The target is a DUF3135 domain-containing protein.

Target sequence: MNQPYYPVRNRRPQRERKPKPENLSYFEQAFSCLKQAPERIEILRENLAHYQQKKHLPKSAKAAITRFEYLLAVTEDPEEMERRVMEDSYEGRKFRQMPLLLKGLCPE

Starting minibinder: GPSPSELFSPETMAQARADYREAKRWIAEYRRKRAAGTISAEEQQSLSELEDFVRDLEEHLHLRPIVQ

Predicted starting complex, target first:
């Protein structure tokens, strides 16, 4: 007998007007929020400044922090940033190694 | 409200989970050194930064301690 485990997507308090959240990655949701309100790029800058000071983070996180430094130096366009970060490539995977950089871009 | 874990697929958060586990292993090692009185100043700074990093992952990305 096939039974759904916790079919929460059909019983959410708020009806979705878009695909269920589990169909969107954390990064896709963060960039969607940034595109809706581009002034939120300052939240990304604040996150970057906060973690840049730390010397002893995991190597993958430090590499991502460095890549975001270069990204923000060359563009402020949310569409271009998303394209680079979400690229199905070695470089895209490196960007995605520090998701804390995108915290706070979506409300709540 | 909606569970934060339902907003993040395992594949999307795989690296954050790996970094979380790595950071917790280092934290445990440094805490043992601190208890033994053998922790260096640089190691104490590393411990503080890793504790903050783990706290941020738990608070902002809703990662949970792994029950072992």
């Amino acid at each position: 007998m096939n039974q759904p485990y916790y079919p929460v997507r059909n019983r959410r308090p708020q009806r979705e007007r878009k695909p269920k959240p589990e169909n969107l990655s954390y990064f896709e949701q963060a960039f969607s929020c940034l595109k809706q309100a581009p002034e939120r790029i300052e939240i990304l800058r604040e996150n970057l400044a906060h973690y840049q000071q730390k010397k002893h983070l995991p190597k993958s996180a430090k590499a991502a922090i460095t890549r975001f430094e270069y990204l923000l130096a060359v563009t402020e366009d949310p569409e271009e940033m998303e394209r680079r970060v979400m690229e199905d490539s070695y470089e895209g995977r490196k960007f995605r190694q520090m998701p804390l950089l995108l915290k706070g871009l979506c409300p709540e | 409200g909606p569970s934060p874990s339902e907003l993040f697929s395992p594949e999307t958060m795989a690296q954050a989970r790996a970094d979380y586990r790595e950071a917790k292993r280092w934290i445990a090692e440094y805490r043992r050194k601190r208890a033994a009185g053998t922790i260096s100043a640089e190691e104490q700074q590393s411990l503080s930064e890793l504790e903050d990093f783990v706290r941020d992952l738990e608070e902002h990305l809703h990662l949970r301690p792994i029950v072992q």

All structures and binding outcomes here were predicted, and none was checked by experiment.

The first step combined L7F, F8L and H60L. In the binder's N-terminal loop, Leu7 grazed target Ser25, Tyr26 and Gln29, and Phe8 rested on Tyr26. His60, in helix 2, lay against target Lys103. Together the mutations were expected to enhance affinity, and the variant became the parent sequence. Phe7 packed against target Ser25 and Tyr26, with a backbone-to-backbone hydrogen bond to the latter. Leu8 and Leu60 both met target Tyr26 and Pro99, and Leu60 also reached Leu100. Better burial of this nonpolar patch probably helped.

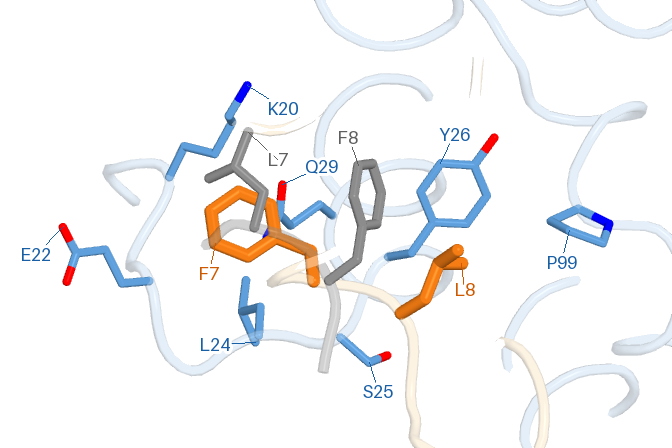
L7F and F8L near target Ser25, Tyr26 and Pro99, with old side chains gray, new ones orange and target residues blue. Here and below, any dashes link polar atoms that lie close in one sampled model; some don't hold up in repeat predictions, and the text doesn't count them.

Next came E11Q, at a helix 1 glutamate salt-bridged to target Arg93, and Q45Y, at a helix 2 position with no stable contact. The pair was expected to reduce affinity and was discarded. Neither new residue engaged the target, and binder Leu8 left target Pro99. Losing the charge pair was a plausible cause.

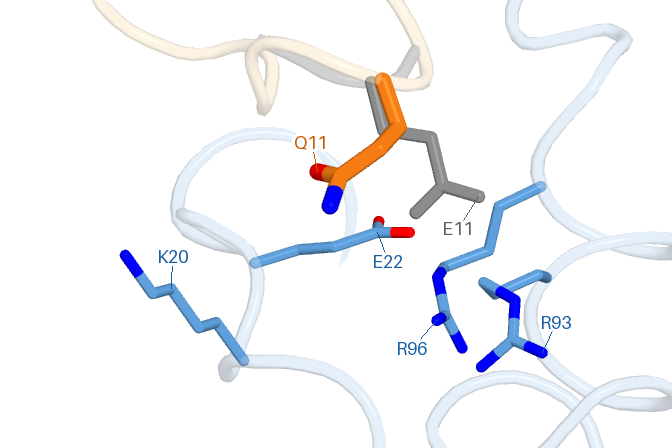
E11Q near target Arg93 and Arg96.

Step three, L60F, changed the leucine lying on target Tyr26, Pro99 and Leu100. This mutation was expected to enhance affinity and joined the parent sequence. Phe60 had the same partners, so its larger aromatic side chain probably filled the patch more completely.

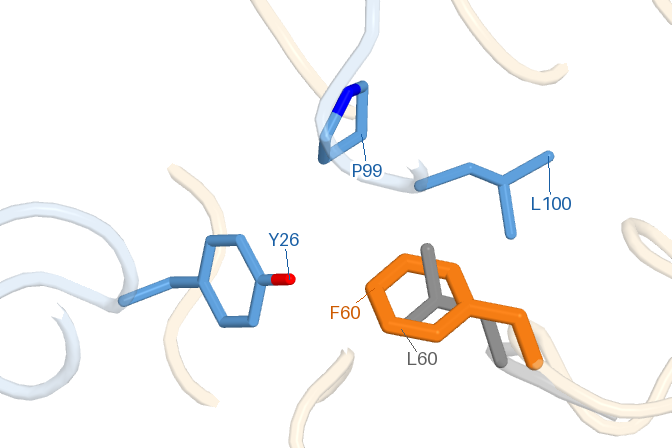
L60F beside target Tyr26, Pro99 and Leu100.

E49G removed a helix 2 side chain that leaned on target Lys54 and hydrogen-bonded to the backbone of Lys55 and His56. Predicted affinity hardly moved, and the parent sequence stayed. Gly49 only brushed Lys54, and binder Ser46 lost target His56. However, binder Tyr30 now hydrogen-bonded to that histidine and binder Phe53 reached target Tyr51, perhaps compensating.

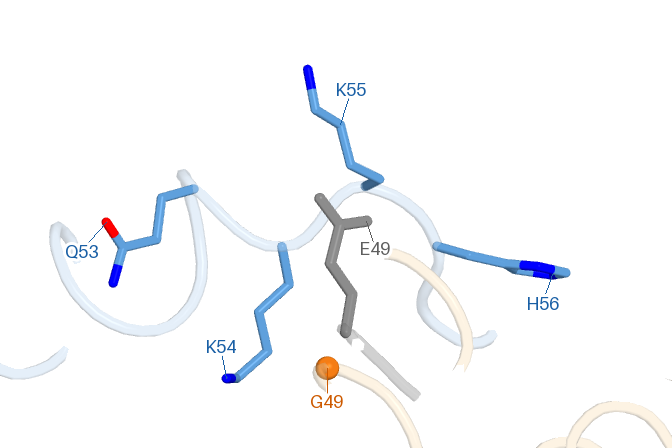
E49G beside target Lys54, Lys55 and His56.

Step five tried E49G with F7L and D52S. Phe7 had contacted target Tyr26 and Gln29, while Asp52, in helix 2, hydrogen-bonded to target His50 and formed a salt bridge with Lys54. Affinity was expected to stay similar, so none was kept. Leu7 preserved the backbone bond to target Tyr26, Ser52 hydrogen-bonded to target Lys54, and the contacts gained with E49G reappeared. A charge at binder position 52 seemed dispensable here.

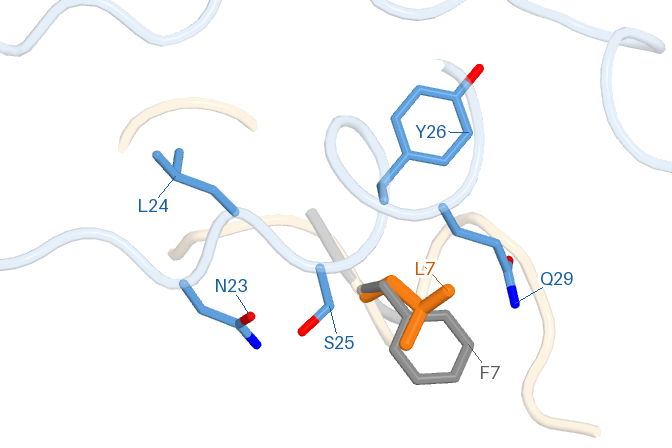
F7L near target Ser25, Tyr26 and Gln29.

T12Y, D19M and Y30L all fell in helix 1. Thr12 had hydrogen-bonded to the backbone of target Arg96 and touched Pro99. Asp19 had rested on target Pro58 and hydrogen-bonded to Ser60, while Tyr30 had no lasting partner. The set was expected to reduce affinity sharply and was dropped. Tyr12 still bonded to target Arg96 and Met19 met target Pro58 and Ala61, but neither Met19 nor binder Gln15 bonded to target Ser60. Leaving that hydroxyl without these partners may have contributed, as may the bulk of Tyr12.

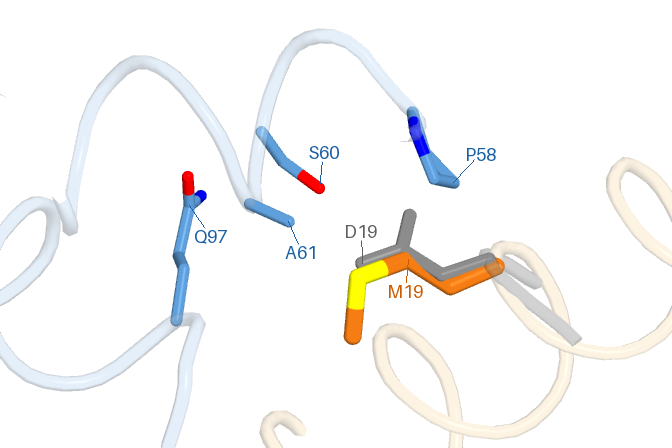
D19M near target Pro58, Ser60 and Ala61.

Step seven brought together E11Q, D56S and F60R. Glu11 had touched target Arg93, and Phe60 had covered the nonpolar patch. Asp56, in helix 2, had hydrogen-bonded to target Tyr51, touched Leu100 and paired with Lys103. A large reduction in affinity was expected, and the variant was rejected. It could not be placed reliably on the target. Pushing a charge into the patch while removing the adjacent polar anchor was a likely cause.

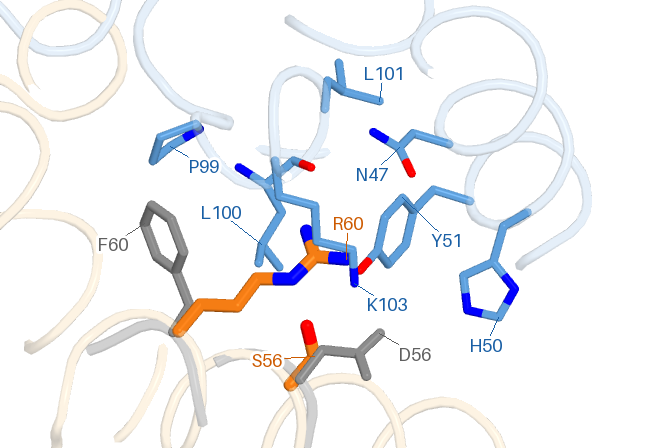
F60R and D56S, overlaid on the parent's pose, near target Tyr51, Pro99, Leu100 and Lys103.

D19H, D52H and F60E then altered the binder's partners for target Ser60, Lys54 and the nonpolar patch, respectively. These were expected to reduce affinity greatly and were not retained. Again no dependable binding mode emerged. Both charges at binder position 60 had now accompanied severe losses, consistent with the cost of burying an ion, though neither was tested alone.

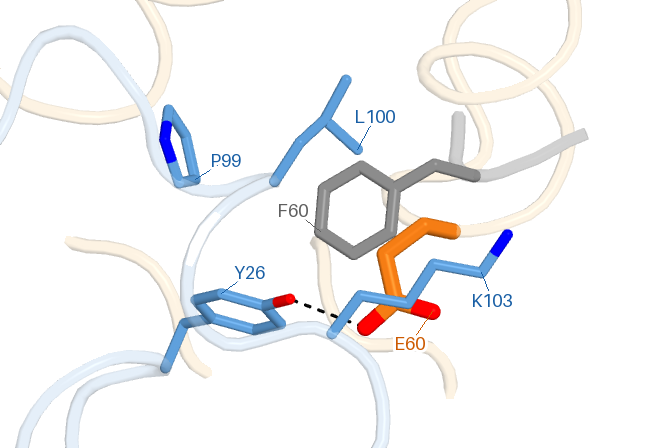
F60E near target Tyr26, Pro99, Leu100 and Lys103.

In step nine, T12V replaced the threonine bonded to the backbone of target Arg96, and L57W replaced a helix 2 leucine touching target Leu100. Expected affinity fell, leaving the parent sequence in place. Val12 packed against target Phe27, Arg96 and Pro99, and Trp57 against target Pro99 and Leu100. Despite the wider contact, valine lacked the hydroxyl for that hydrogen bond, and tryptophan may have been too bulky.

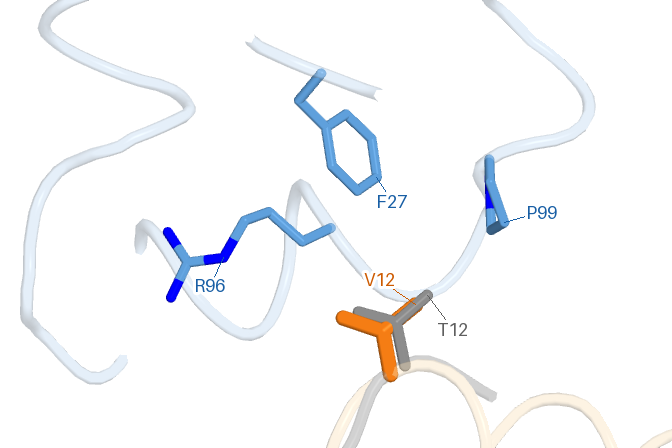
T12V beside target Phe27, Arg96 and Pro99.

F7L was then tested alone, removing the ring that touched target Tyr26 and Gln29. It was expected to leave affinity essentially unchanged and was not adopted. Leu7 kept both the packing and the backbone bond with Tyr26, although binder Thr12 lost its bond to target Arg96. The ring seemed optional, suggesting that the first step owed more to its other mutations.

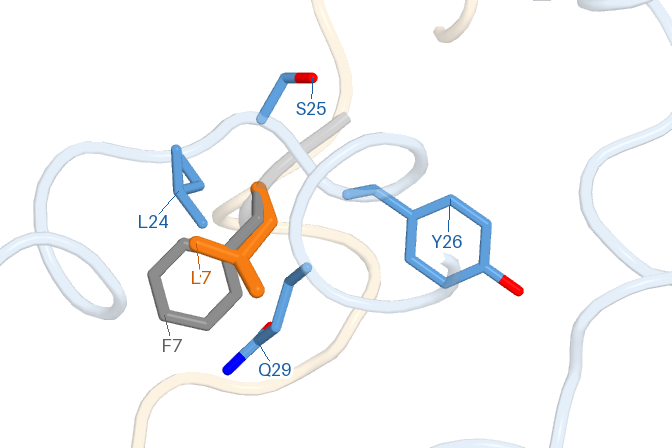
F7L beside target Tyr26 and Gln29.

Step eleven paired F7L with E49G, changing residues that contacted target Tyr26 and the Lys54 to His56 loop, respectively. With no appreciable change in affinity expected, the parent sequence stood. Leu7 held on to target Tyr26, and binder Tyr30 again engaged target His56. The two sites appeared to accommodate their mutations independently.

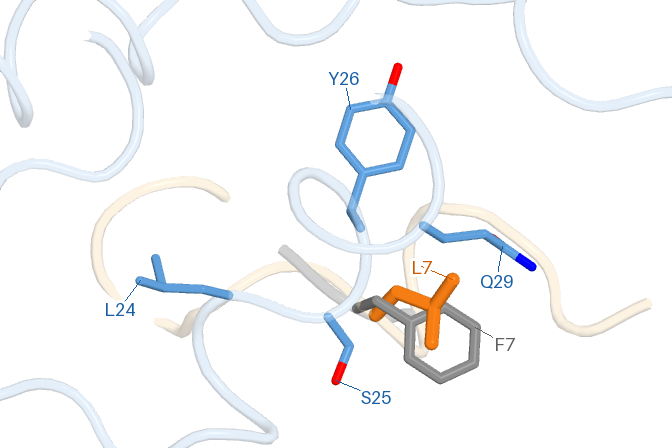
F7L near target Leu24, Ser25 and Tyr26.

P4A changed a loop proline resting on target Tyr26, and the accompanying E49D shortened the glutamate bonded to the backbone of target Lys55 and His56. Predicted affinity remained level, and neither was kept. Ala4 still touched Tyr26. Asp49 retained the Lys55 bond but lost the His56 bond, a loss that binder Tyr30 may have offset by engaging that histidine.

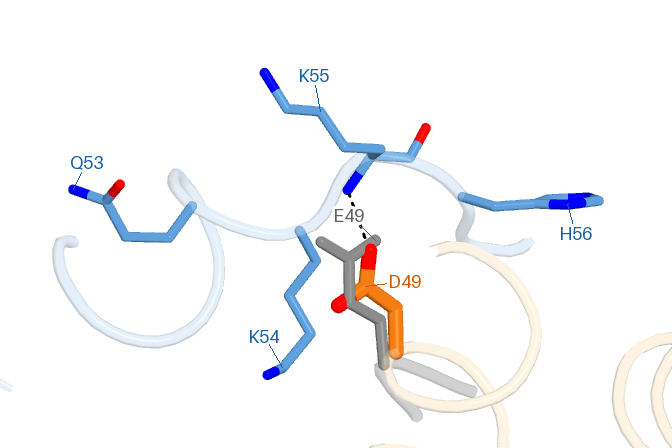
E49D beside target Lys54, Lys55 and His56.

Step thirteen introduced E22Q and L50N. Glu22, in helix 1, had lain against target Pro58, and Leu50, in helix 2, had only skimmed target His56 and Leu57. The pair was expected to enhance affinity and entered the parent sequence. Gln22 stayed on Pro58, while Asn50 hydrogen-bonded to the backbone of target His56. Binder Glu42 also gained a bond to that histidine. Exchanging an underused leucine for a bonding amide was the likelier explanation, although the mutations were not separated.

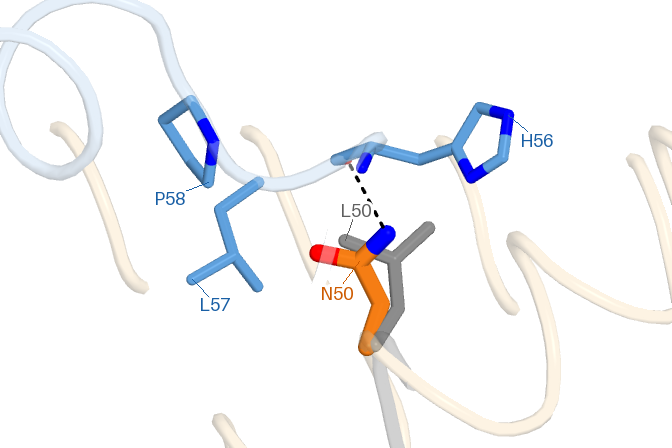
L50N near target His56, Leu57 and Pro58, with the earlier binder overlaid on the variant's pose.

E6L, in the loop, and R17V, in helix 1, replaced residues with no persistent target contact. They were expected to be neutral for affinity and were left out. Binder Phe60 picked up target Lys103, but neither new side chain engaged the target, which probably explained the result.

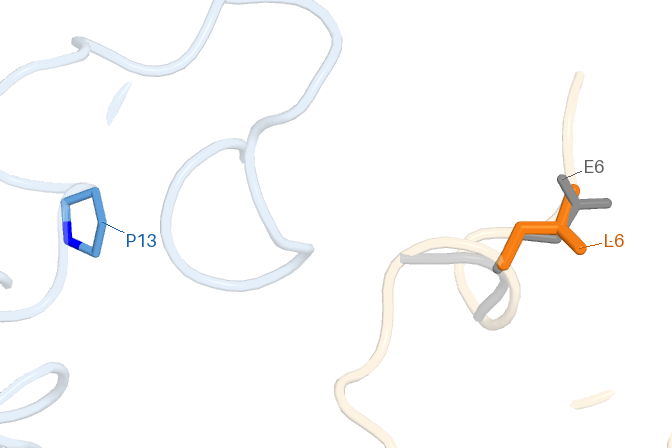
E6L with target Pro13.

The following step combined S9R, at a loop serine without a regular partner, and L57K, at the leucine on target Leu100. Affinity was expected to drop steeply, and the variant was set aside. Its position on the target was uncertain, so no contacts could be read. A lysine charge against the nonpolar patch was the main suspect, though binder Arg9 could have contributed.

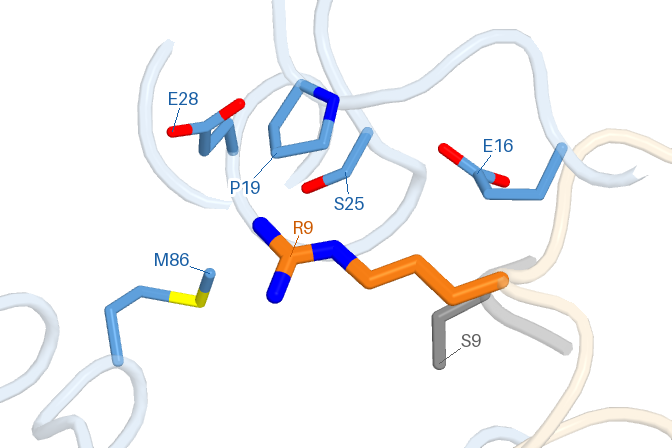
S9R, overlaid on the parent's pose, near target Pro19, Ser25 and Glu28.

Step sixteen made F7Y, S9D and D52N. Phe7 had touched target Ser25, Tyr26 and Gln29, Ser9 had been free, and Asp52 had engaged target His50 and Lys54. Expected affinity was comparable, so the parent sequence remained. Tyr7 kept the backbone bond and reached target Pro21, Asp9 grazed target Phe27, and Asn52 hydrogen-bonded to both of the aspartate's partners. A neutral polar residue again seemed adequate there.

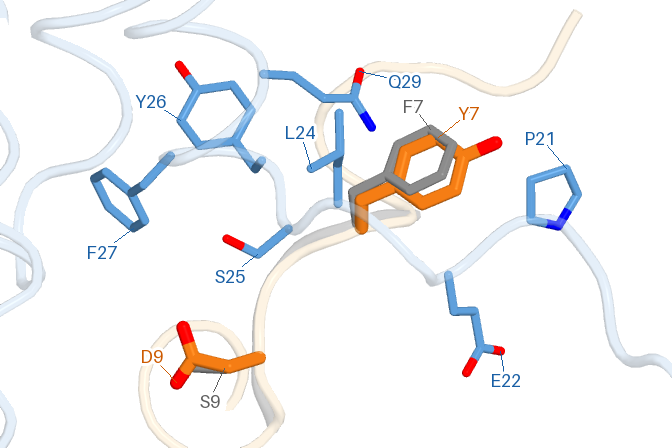
F7Y and S9D near target Pro21, Tyr26 and Phe27.

R17Q changed an unengaged helix 1 residue, alongside Q45H at a glutamine that by now rested on target His56. Little effect on affinity was expected, and neither was carried forward. Gln17 found no partner and His45 made only glancing contact with the target histidine, suggesting that this packing mattered little.

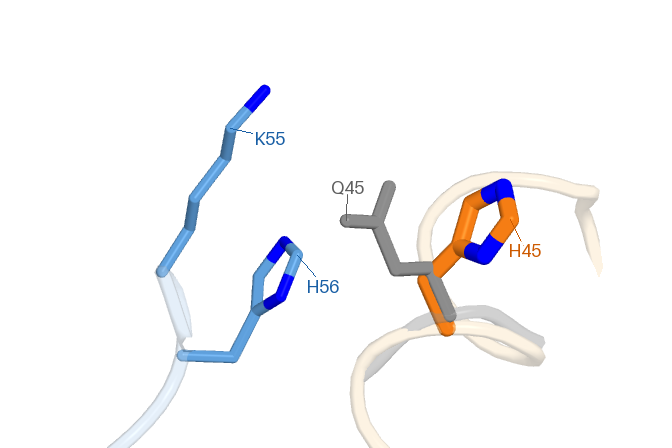
Q45H near target Lys55 and His56.

E42R reversed the charge of a helix 2 residue hydrogen-bonded to target His56. Affinity was expected to hold steady, and the mutation was not taken up. Arg42 lay against the histidine without the bond, which was therefore probably worth little.

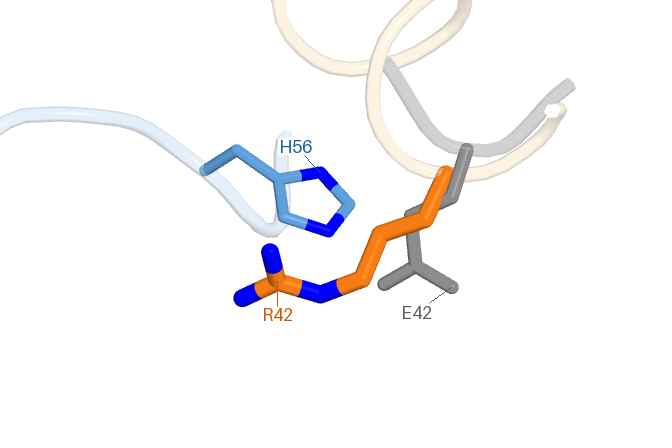
E42R beside target His56.

The best design was the parent sequence from step thirteen. It carried L7F, F8L, E22Q, L50N and H60F, which together were expected to enhance affinity greatly over the start.

Final sequence: GPSPSEFLSPETMAQARADYRQAKRWIAEYRRKRAAGTISAEEQQSLSENEDFVRDLEEFLHLRPIVQ

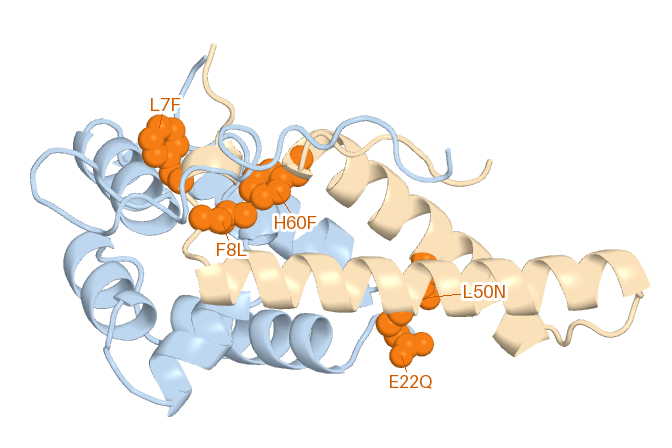
The final complex, with the target pale blue, the binder pale orange and side chains that differ from the start as orange spheres.

Overall, the predictions favored a hydrophobic cover for target Tyr26, Pro99 and Leu100, supplied by binder Phe7, Leu8, Phe53, Leu57 and Phe60. The clearest preference was for phenylalanine over leucine at binder position 60, whereas position 7 accepted leucine or tyrosine with its backbone bond intact. Around this core, they favored polar side chains with specific partners: binder Thr12 for the backbone of target Arg96, binder Gln15 and Asp19 for target Ser60, binder Asn50 for the backbone of target His56, and binder Glu11 and Asp56 for target Arg93 and Lys103. Most of these preferences were inferred from combined mutations.

Binder positions 4, 6, 17, 42, 49 and 52 tolerated substitutions without predicted gain. The changes to avoid appeared to be charges at binder positions 57 and 60, excess bulk at 12 and 57, and trading the hydrogen bonds of helix 1 for nonpolar contact.